User: The target is a DUF6795 domain-containing protein from Gammaproteobacteria, possibly just one domain of it.

Target sequence: MFGLFKTYDVHMCSEVKGVLTLDGSPLGGIVVNRYLKFAYKLEKEDQTITNQDGSFYLPEVKIQSKIPGDMFSQESTFQLITVNYSDKSYELWRSKFPGLVELSEYKKKLSCLNGDLSSEKVNFAFQNDTDENLEFSASSICRWENDFEVYQINDDTDYFKDL

Starting minibinder: MPRLIEISDDGRYYIFEDEKGRRFEVQLLPNRPKRGAPLKLIAPNLPEGVTEEEVKKVLRKNKKRILKVFREL

Here is the predicted structure of the unmutated complex.
């Protein structure tokens, strides 16, 4: 009985396209780092350098894995994209990507990863087209024109009052 | 009393283990508590002998851990 230890294609992160600026001025020659970790085990890192116009690109990352997920949270990829500039670290993208297959919702955000280093990091939600009971979220200094709902966790609210 | 084993990175799924070693999953929604919306428990598949009240009690005991997840989404 053969065929029960198959490797699976795992999508870790969509291609990334963005522009890096400071106070609206392009930042060229800056290293953009990507760190990915699937199922708390499989790590990938890559980087690129911004062009003179501030633009940068990172390719889609896929891996082969033998992990059959018994628990839903173990089939996720931690995604972190950062820039170090003037002794500070800036998060262009921090999110958990669920599942094994590329999602258009993530691809759309990552294809417009436009960040200004003067901007504050925010938590935001974006729509999950396949599960209306859930929204996706990320943390970023970047901004999007659409499907970008900034939120904060308020210490004064008893979120647990109905529990 | 069941115990909380794991919280998914999106803050939606919560993996518990009861005293008999049975693992089960519940949800808290919305998975991000914007605009003061209180959390609701969805627990459709509790093992025999495990009650929603027991699960709620454990979740309340873990408020700091859960809020940390929501802040780090």
């Amino acid at each position: 009985m053969f065929g029960l230890f198959k490797t699976y294609d795992v999508h870790m992160c969509s291609e990334v396209k963005g522009v890096l600026t400071l106070d609206g001025s392009p930042l060229g020659g800056i290293v953009v780092n990507r760190y990915l970790k699937f199922a708390y085990k499989l790590e990938k890192e890559d980087q690129t350098i911004t062009n003179q116009d501030g633009s940068f690109y990172l390719p889609e990352v896929k891996i082969q894995s033998k992990i059959p997920g018994d628990m839903f949270s173990q089939e996720s990829t931690f995604q972190l994209i950062t820039v170090n500039y003037s002794d500070k670290s800036y998060e262009l993208w921090r999110s958990k990507f669920p599942g094994l297959v590329e999602l258009s919702e993530y691809k759309k955000k990552l294809s417009c990863l436009n960040g200004d280093l003067s901007s504050e990091k925010v938590n935001f939600a974006f729509q999950n087209d396949t599960d209306e009971n859930l929204e996706f979220s990320a943390s970023s200094i970047c901004r999007w024109e659409n499907d970008f709902e900034v939120y904060q966790i308020n210490d004064d609210t008893d979120y647990f009052k109905d529990l | 009393m069941p115990r909380l084993i794991e919280i998914s990175d999106d803050g939606r799924y919560y993996i518990f283990e009861d005293e008999k070693g049975r693992r089960f999953e519940v949800q808290l929604l919305p998975n991000r508590p914007k605009r003061g919306a209180p959390l609701k428990l969805i627990a459709p598949n509790l093992p025999e002998g495990v009650t929603e009240e027991e699960v709620k009690k454990v979740l309340r005991k873990n408020k700091k851990r859960i809020l940390k997840v929501f802040r780090e989404l």

Where is the site?

Model: It spans several strands and loops, including the target's C-terminal tail. All structures are predictions, and the binding outcomes are computed from them rather than measured.

User: Binder R60 contacts target L163, while binder L73 grazes the strands around target S137. Are R60H and L73V likely to make the binder stickier?

Model: No, likely about unchanged, so the starting design stays. H60 adds contact with target F160, and V73 settles against target S137 and A138, but contacts elsewhere disappear.

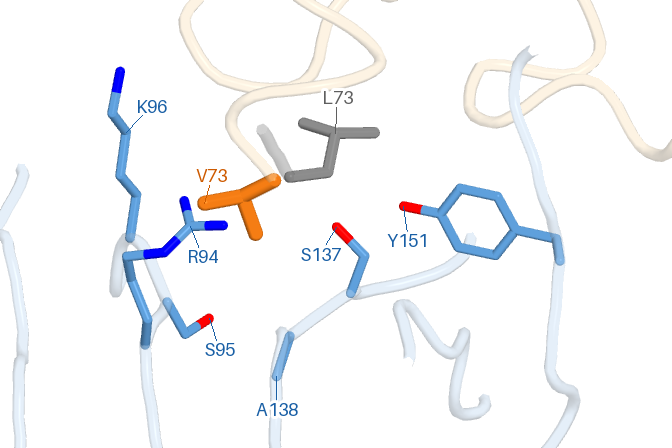
L73V near target S137 and A138, with the old side chain gray, the new one orange and target residues blue. Here and below, any dashes link polar atoms that lie close in one sampled model; only those that persist from model to model count as bonds in the text.

User: Take that pair plus E25K and A37E, at binder positions with no steady contact. Is that bad news for binding?

Model: No, it's predicted to be very good news, and all four carry forward. V73 now also nestles against target R94, N123 and S139. The added pair evidently matters, though contacts hardly explain why: K25 has no lasting partner and E37 only brushes target Y159.

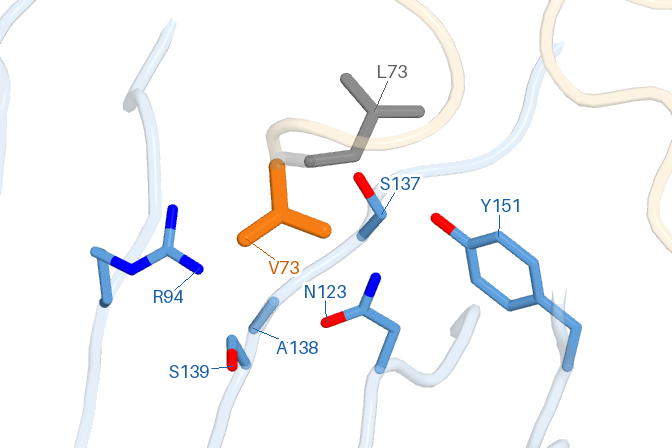
L73V beside target R94, N123 and S137 to S139.

User: Which way does affinity move if E37K replaces that light touch on target Y159?

Model: Downward, in the prediction. K37 finds no partner, and binder R35 loses a salt bridge to target E149, suggesting an indirect effect on the loop.

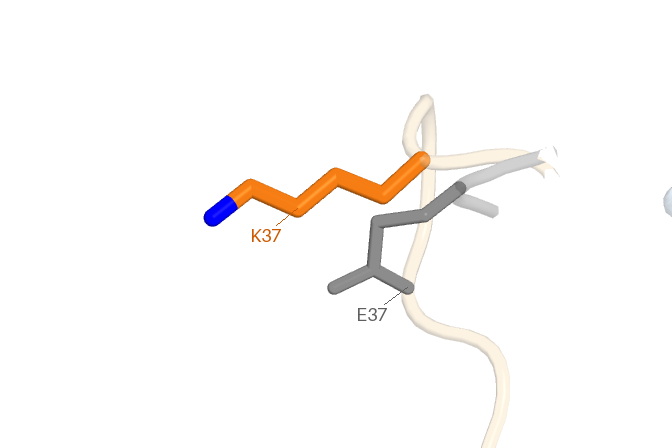
E37K, with no target residue close enough to draw.

User: Binder K34 forms salt bridges with target E135 and E149, and V73 lies against the strands. Verdict on K34H with V73L?

Model: Detrimental, as modelled. H34 hydrogen-bonds to target E135 but makes neither salt bridge, and L73 barely reaches the surface. Lost charge or poorer fit could be responsible.

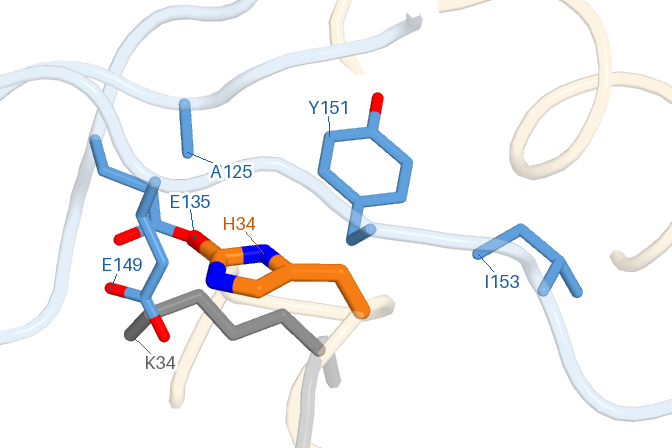
K34H near target E135, E149 and Y151.

User: Binder L59 skims target F160 and L163, and K63 rests on that phenylalanine. Are L59Y and K63I likely to make it stickier?

Model: No, likely far less sticky, with no reliable binding position. Bulkier or branched side chains may disturb how the helix meets the tail.

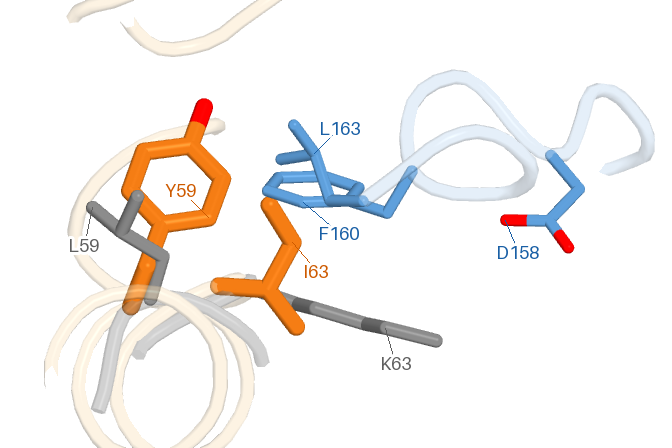
L59Y and K63I overlaid on the earlier pose, near target D158, F160 and L163.

User: Binder L28 leans on target L163, and K63 on target F160. Are L28W and K63R bad news?

Model: Yes, very bad news for predicted binding, and the placement is uncertain. Tryptophan may crowd the tail, though both replacements tried at binder 63 accompany steep drops.

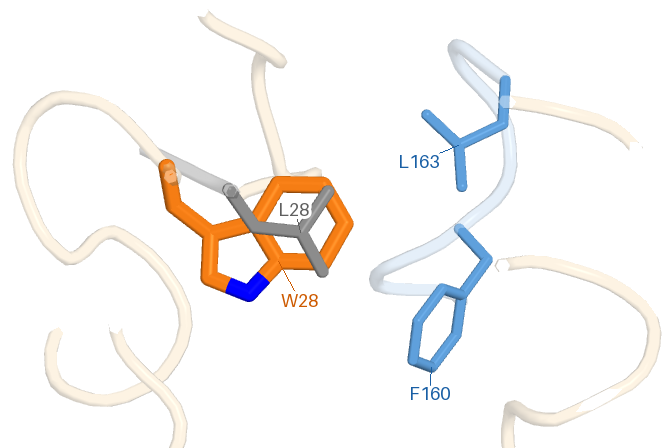
L28W near target F160 and L163.

User: Binder D9 bonds to target Y40, S76 and K96. Binder N31 contacts target L134 and E135, P33 lies on target I153 and Y159, and K40 grazes target L163. Where does affinity go with D9Y, N31R, P33Y and K40W?

Model: Sharply downward in the model, with no dependable pose. Losing aspartate's polar network is one plausible cause among four.

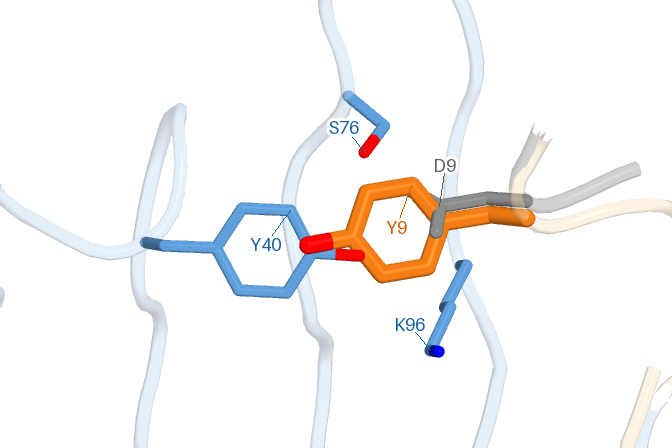
D9Y overlaid on the earlier pose, beside target Y40, S76 and K96.

User: Binder L67 sits against target Y159 and F160. Verdict on L67K?

Model: Predicted to be detrimental. K67 keeps target F160 and hydrogen-bonds to target D155's backbone, but loses the tyrosine. This aromatic patch probably prefers a hydrophobic partner.

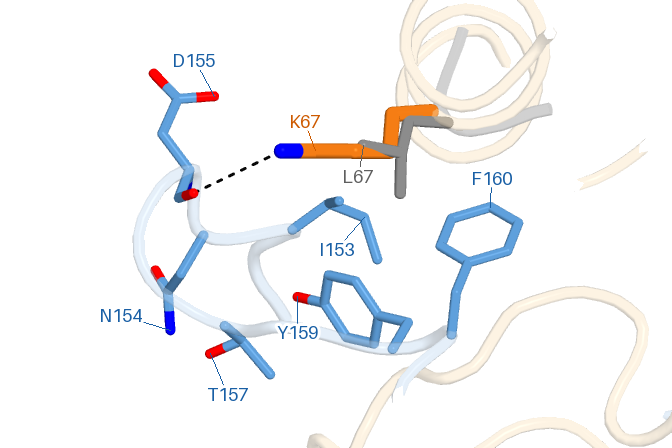
L67K near target D155, Y159 and F160.

User: Binder L59 lightly touches the tail, while R71 contacts target N123 and I153 and pairs with target D155. Would L59E with R71K be stickier?

Model: No, likely much less sticky, with no clear docking position. Glutamate puts charge beside hydrophobic residues, and lysine may not reproduce arginine's bonding.

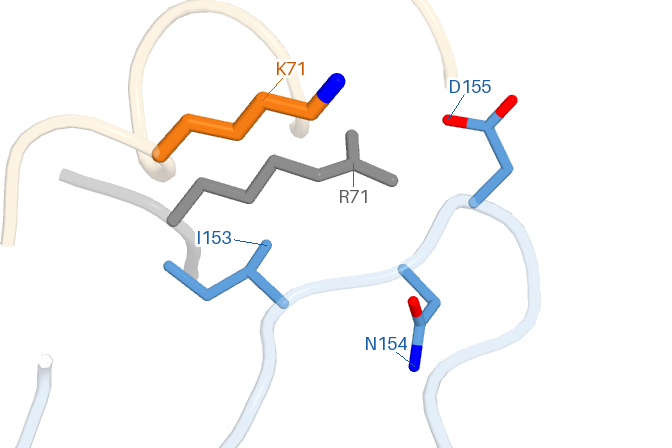
R71K near target I153, N154 and D155.

User: Binder L29 and N31 adjoin the loop around target L134, R71 pairs with target D155, and V73 meets the strands. Are L29F, N31D, R71S and V73I bad news?

Model: Yes, the predicted loss is large, and the binder shifts. F29 meets target Q74, D31 pairs with target K96, and S71 and I73 barely make contact. Binder D9 loses hydrogen bonds too, so the new contacts apparently cannot replace the old.

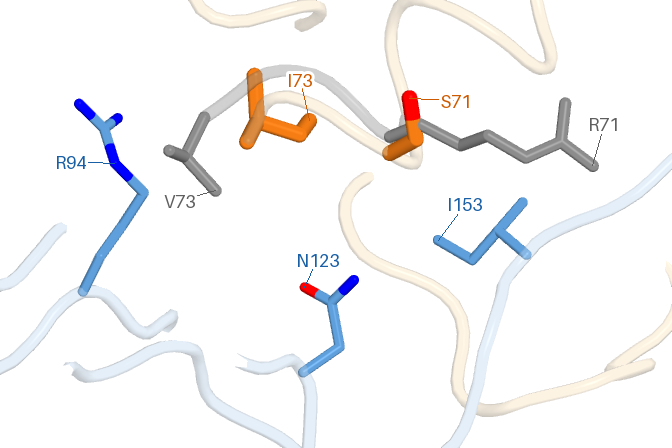
V73I and R71S near target R94, N123 and I153, with the old binder overlaid on the new pose.

User: Binder K25 has no steady partner, E37 brushes target Y159, H60 holds target F160 and L163, and F70 covers target I153. Which direction with K25S, E37K, H60R and F70L?

Model: Predicted affinity goes far downward. S25 and K37 contribute little contact, R60 loses target F160, and L70 loses target I153. Thinner packing may compound the cost E37K shows alone.

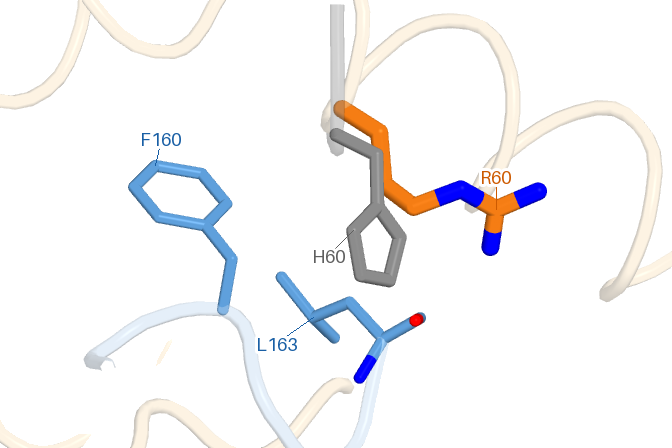
H60R beside target F160 and L163.

User: Binder R32 hydrogen-bonds to target S137, and F70 rests on target I153. Verdict on R32D with F70I?

Model: Strongly detrimental in the prediction, leaving the pose unresolved. Aspartate might repel target E135, or isoleucine might lack the ring's reach.

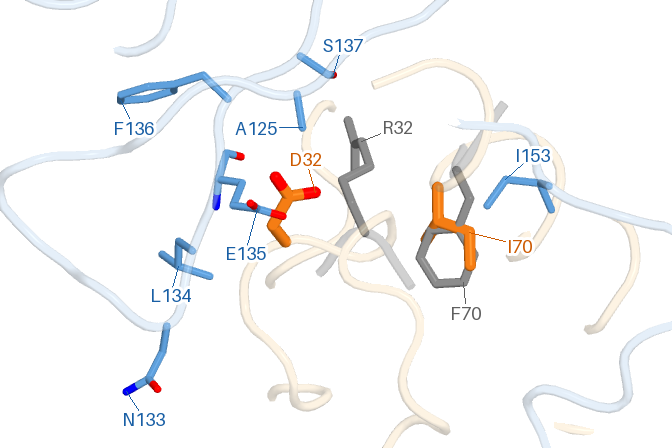
R32D and F70I overlaid on the earlier pose, near target E135, S137 and I153.

User: Is R32P, at that same contact with target S137, likely to make it stickier?

Model: Yes, likely much stickier, and it carries forward. P32 tucks against target A125, E135 and Y151, while binder N31 gains a backbone hydrogen bond with target N133. Proline probably fills this spot while stiffening the loop.

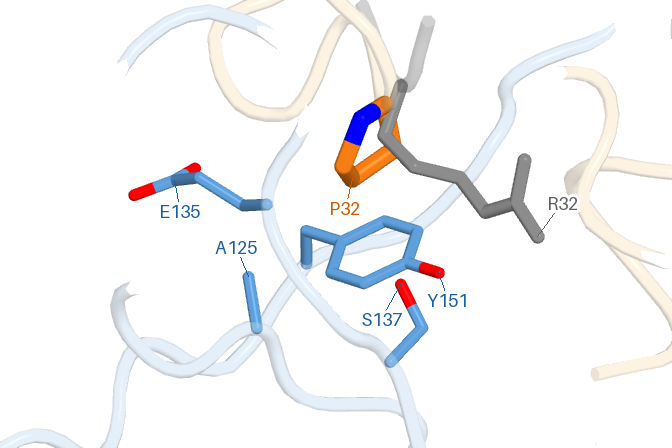
R32P among target A125, E135, S137 and Y151.

User: Binder E37 still just grazes target Y159. Is E37Q bad news?

Model: No, neither good nor bad for predicted binding, so glutamate stays. Q37 has no steady partner, and the negative charge seems dispensable.

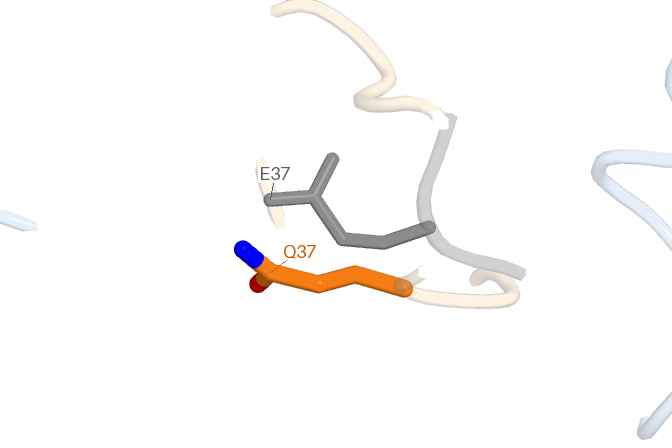
E37Q, with no target residue within drawing range.

User: Binder R23 lies on target F72, G36 skims target T157 and Y159, K56 meets target L163, and F70 covers target I153. Where does affinity go with R23H, G36P, K56E and F70Q?

Model: Steeply downward, as computed, with no trustworthy placement. Every design replacing F70 fares badly, which hints that the ring matters, but none changes it alone.

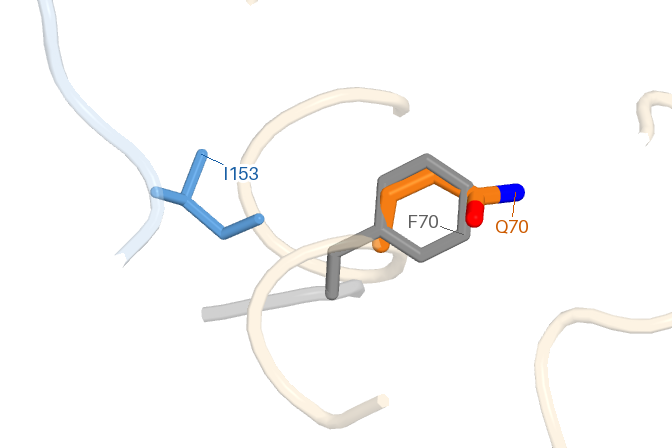
F70Q overlaid on the earlier pose, beside target I153.

User: Binder L29 presses on target N133 and L134, and E37 brushes target Y159. Verdict on L29P with E37R?

Model: Predicted to be beneficial, making this the best design so far. P29 touches its neighbours more lightly, R37 hydrogen-bonds to target N133, and binder R35 pairs with target D156. Since lysine at 37 fares worse, charge alone seems an unlikely reason. Arginine's bonding or proline's rigidity may help.

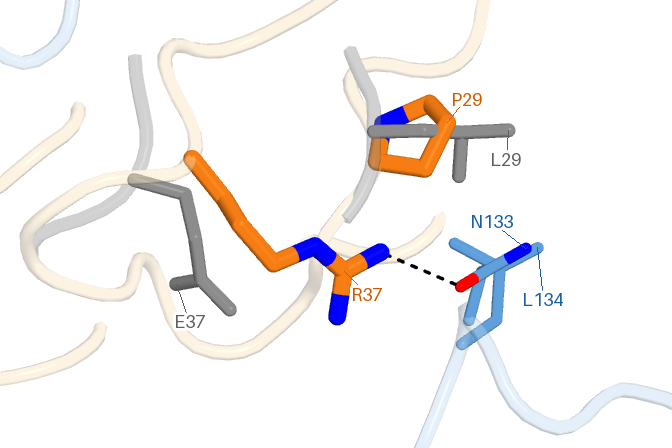
L29P and E37R near target N133 and L134.

User: Binder R12 bonds to target L134's backbone, K34 pairs with target E135 and E149, and P38 and L39 line the tail from target Y159 to D162. Would R12P, K34P, P38I and L39E be stickier?

Model: No, likely far less sticky, and no convincing pose emerges. The mutations remove salt bridges and put charge against aromatic rings, either of which could hurt.

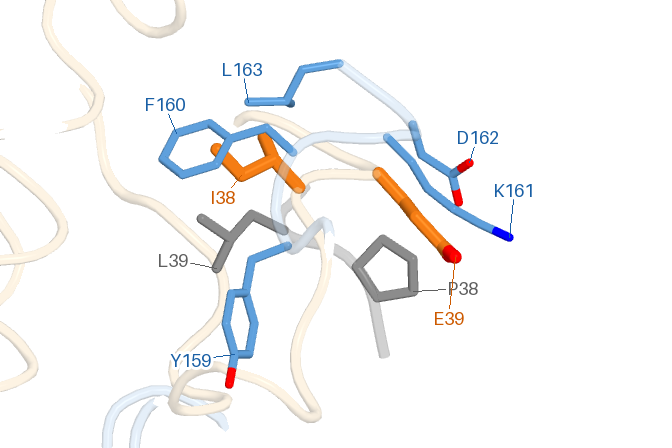
P38I and L39E overlaid on the earlier pose, along target Y159 to L163.

User: Which design is best overall?

Model: The one carrying E25K, L29P, R32P, A37R, R60H and L73V. It is predicted to bind far better than the start, with a confidently modelled interface.

Final sequence: MPRLIEISDDGRYYIFEDEKGRRFKVQLPPNPPKRGRPLKLIAPNLPEGVTEEEVKKVLHKNKKRILKVFREV

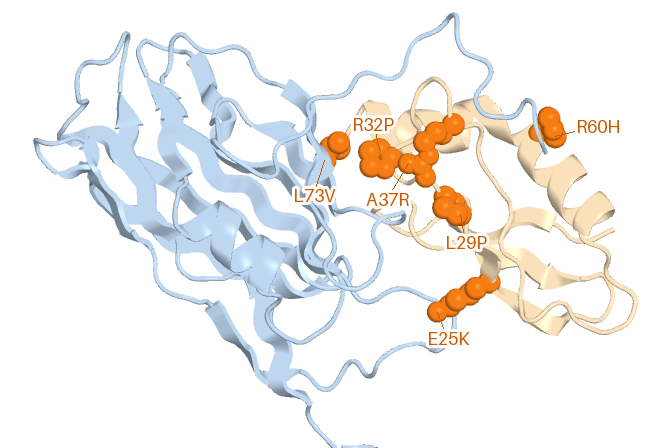
The final complex, with the target pale blue, the binder pale orange and changed side chains as orange spheres.

User: What does this target want from a binder?

Model: The predictions favor hydrophobic cover for target I153, Y159, F160 and L163, supplied by binder L28, P33, L39, L67 and F70, with H60 and K63 alongside. They favor proline at binder 32, against target A125 and Y151, and compact valine at 73, against the strands.

Around that packing, the preferred design has matching charges: binder D9 near target K96, K34 with target E135 and E149, and R71 with target D155.

The predictions disfavor lysine at binder 37 or 67, and combinations that crowd the tail, remove those charged partners or replace F70. The clearest single-mutation evidence concerns binder positions 32, 37 and 67, while the rest is inferred from contacts and grouped mutations.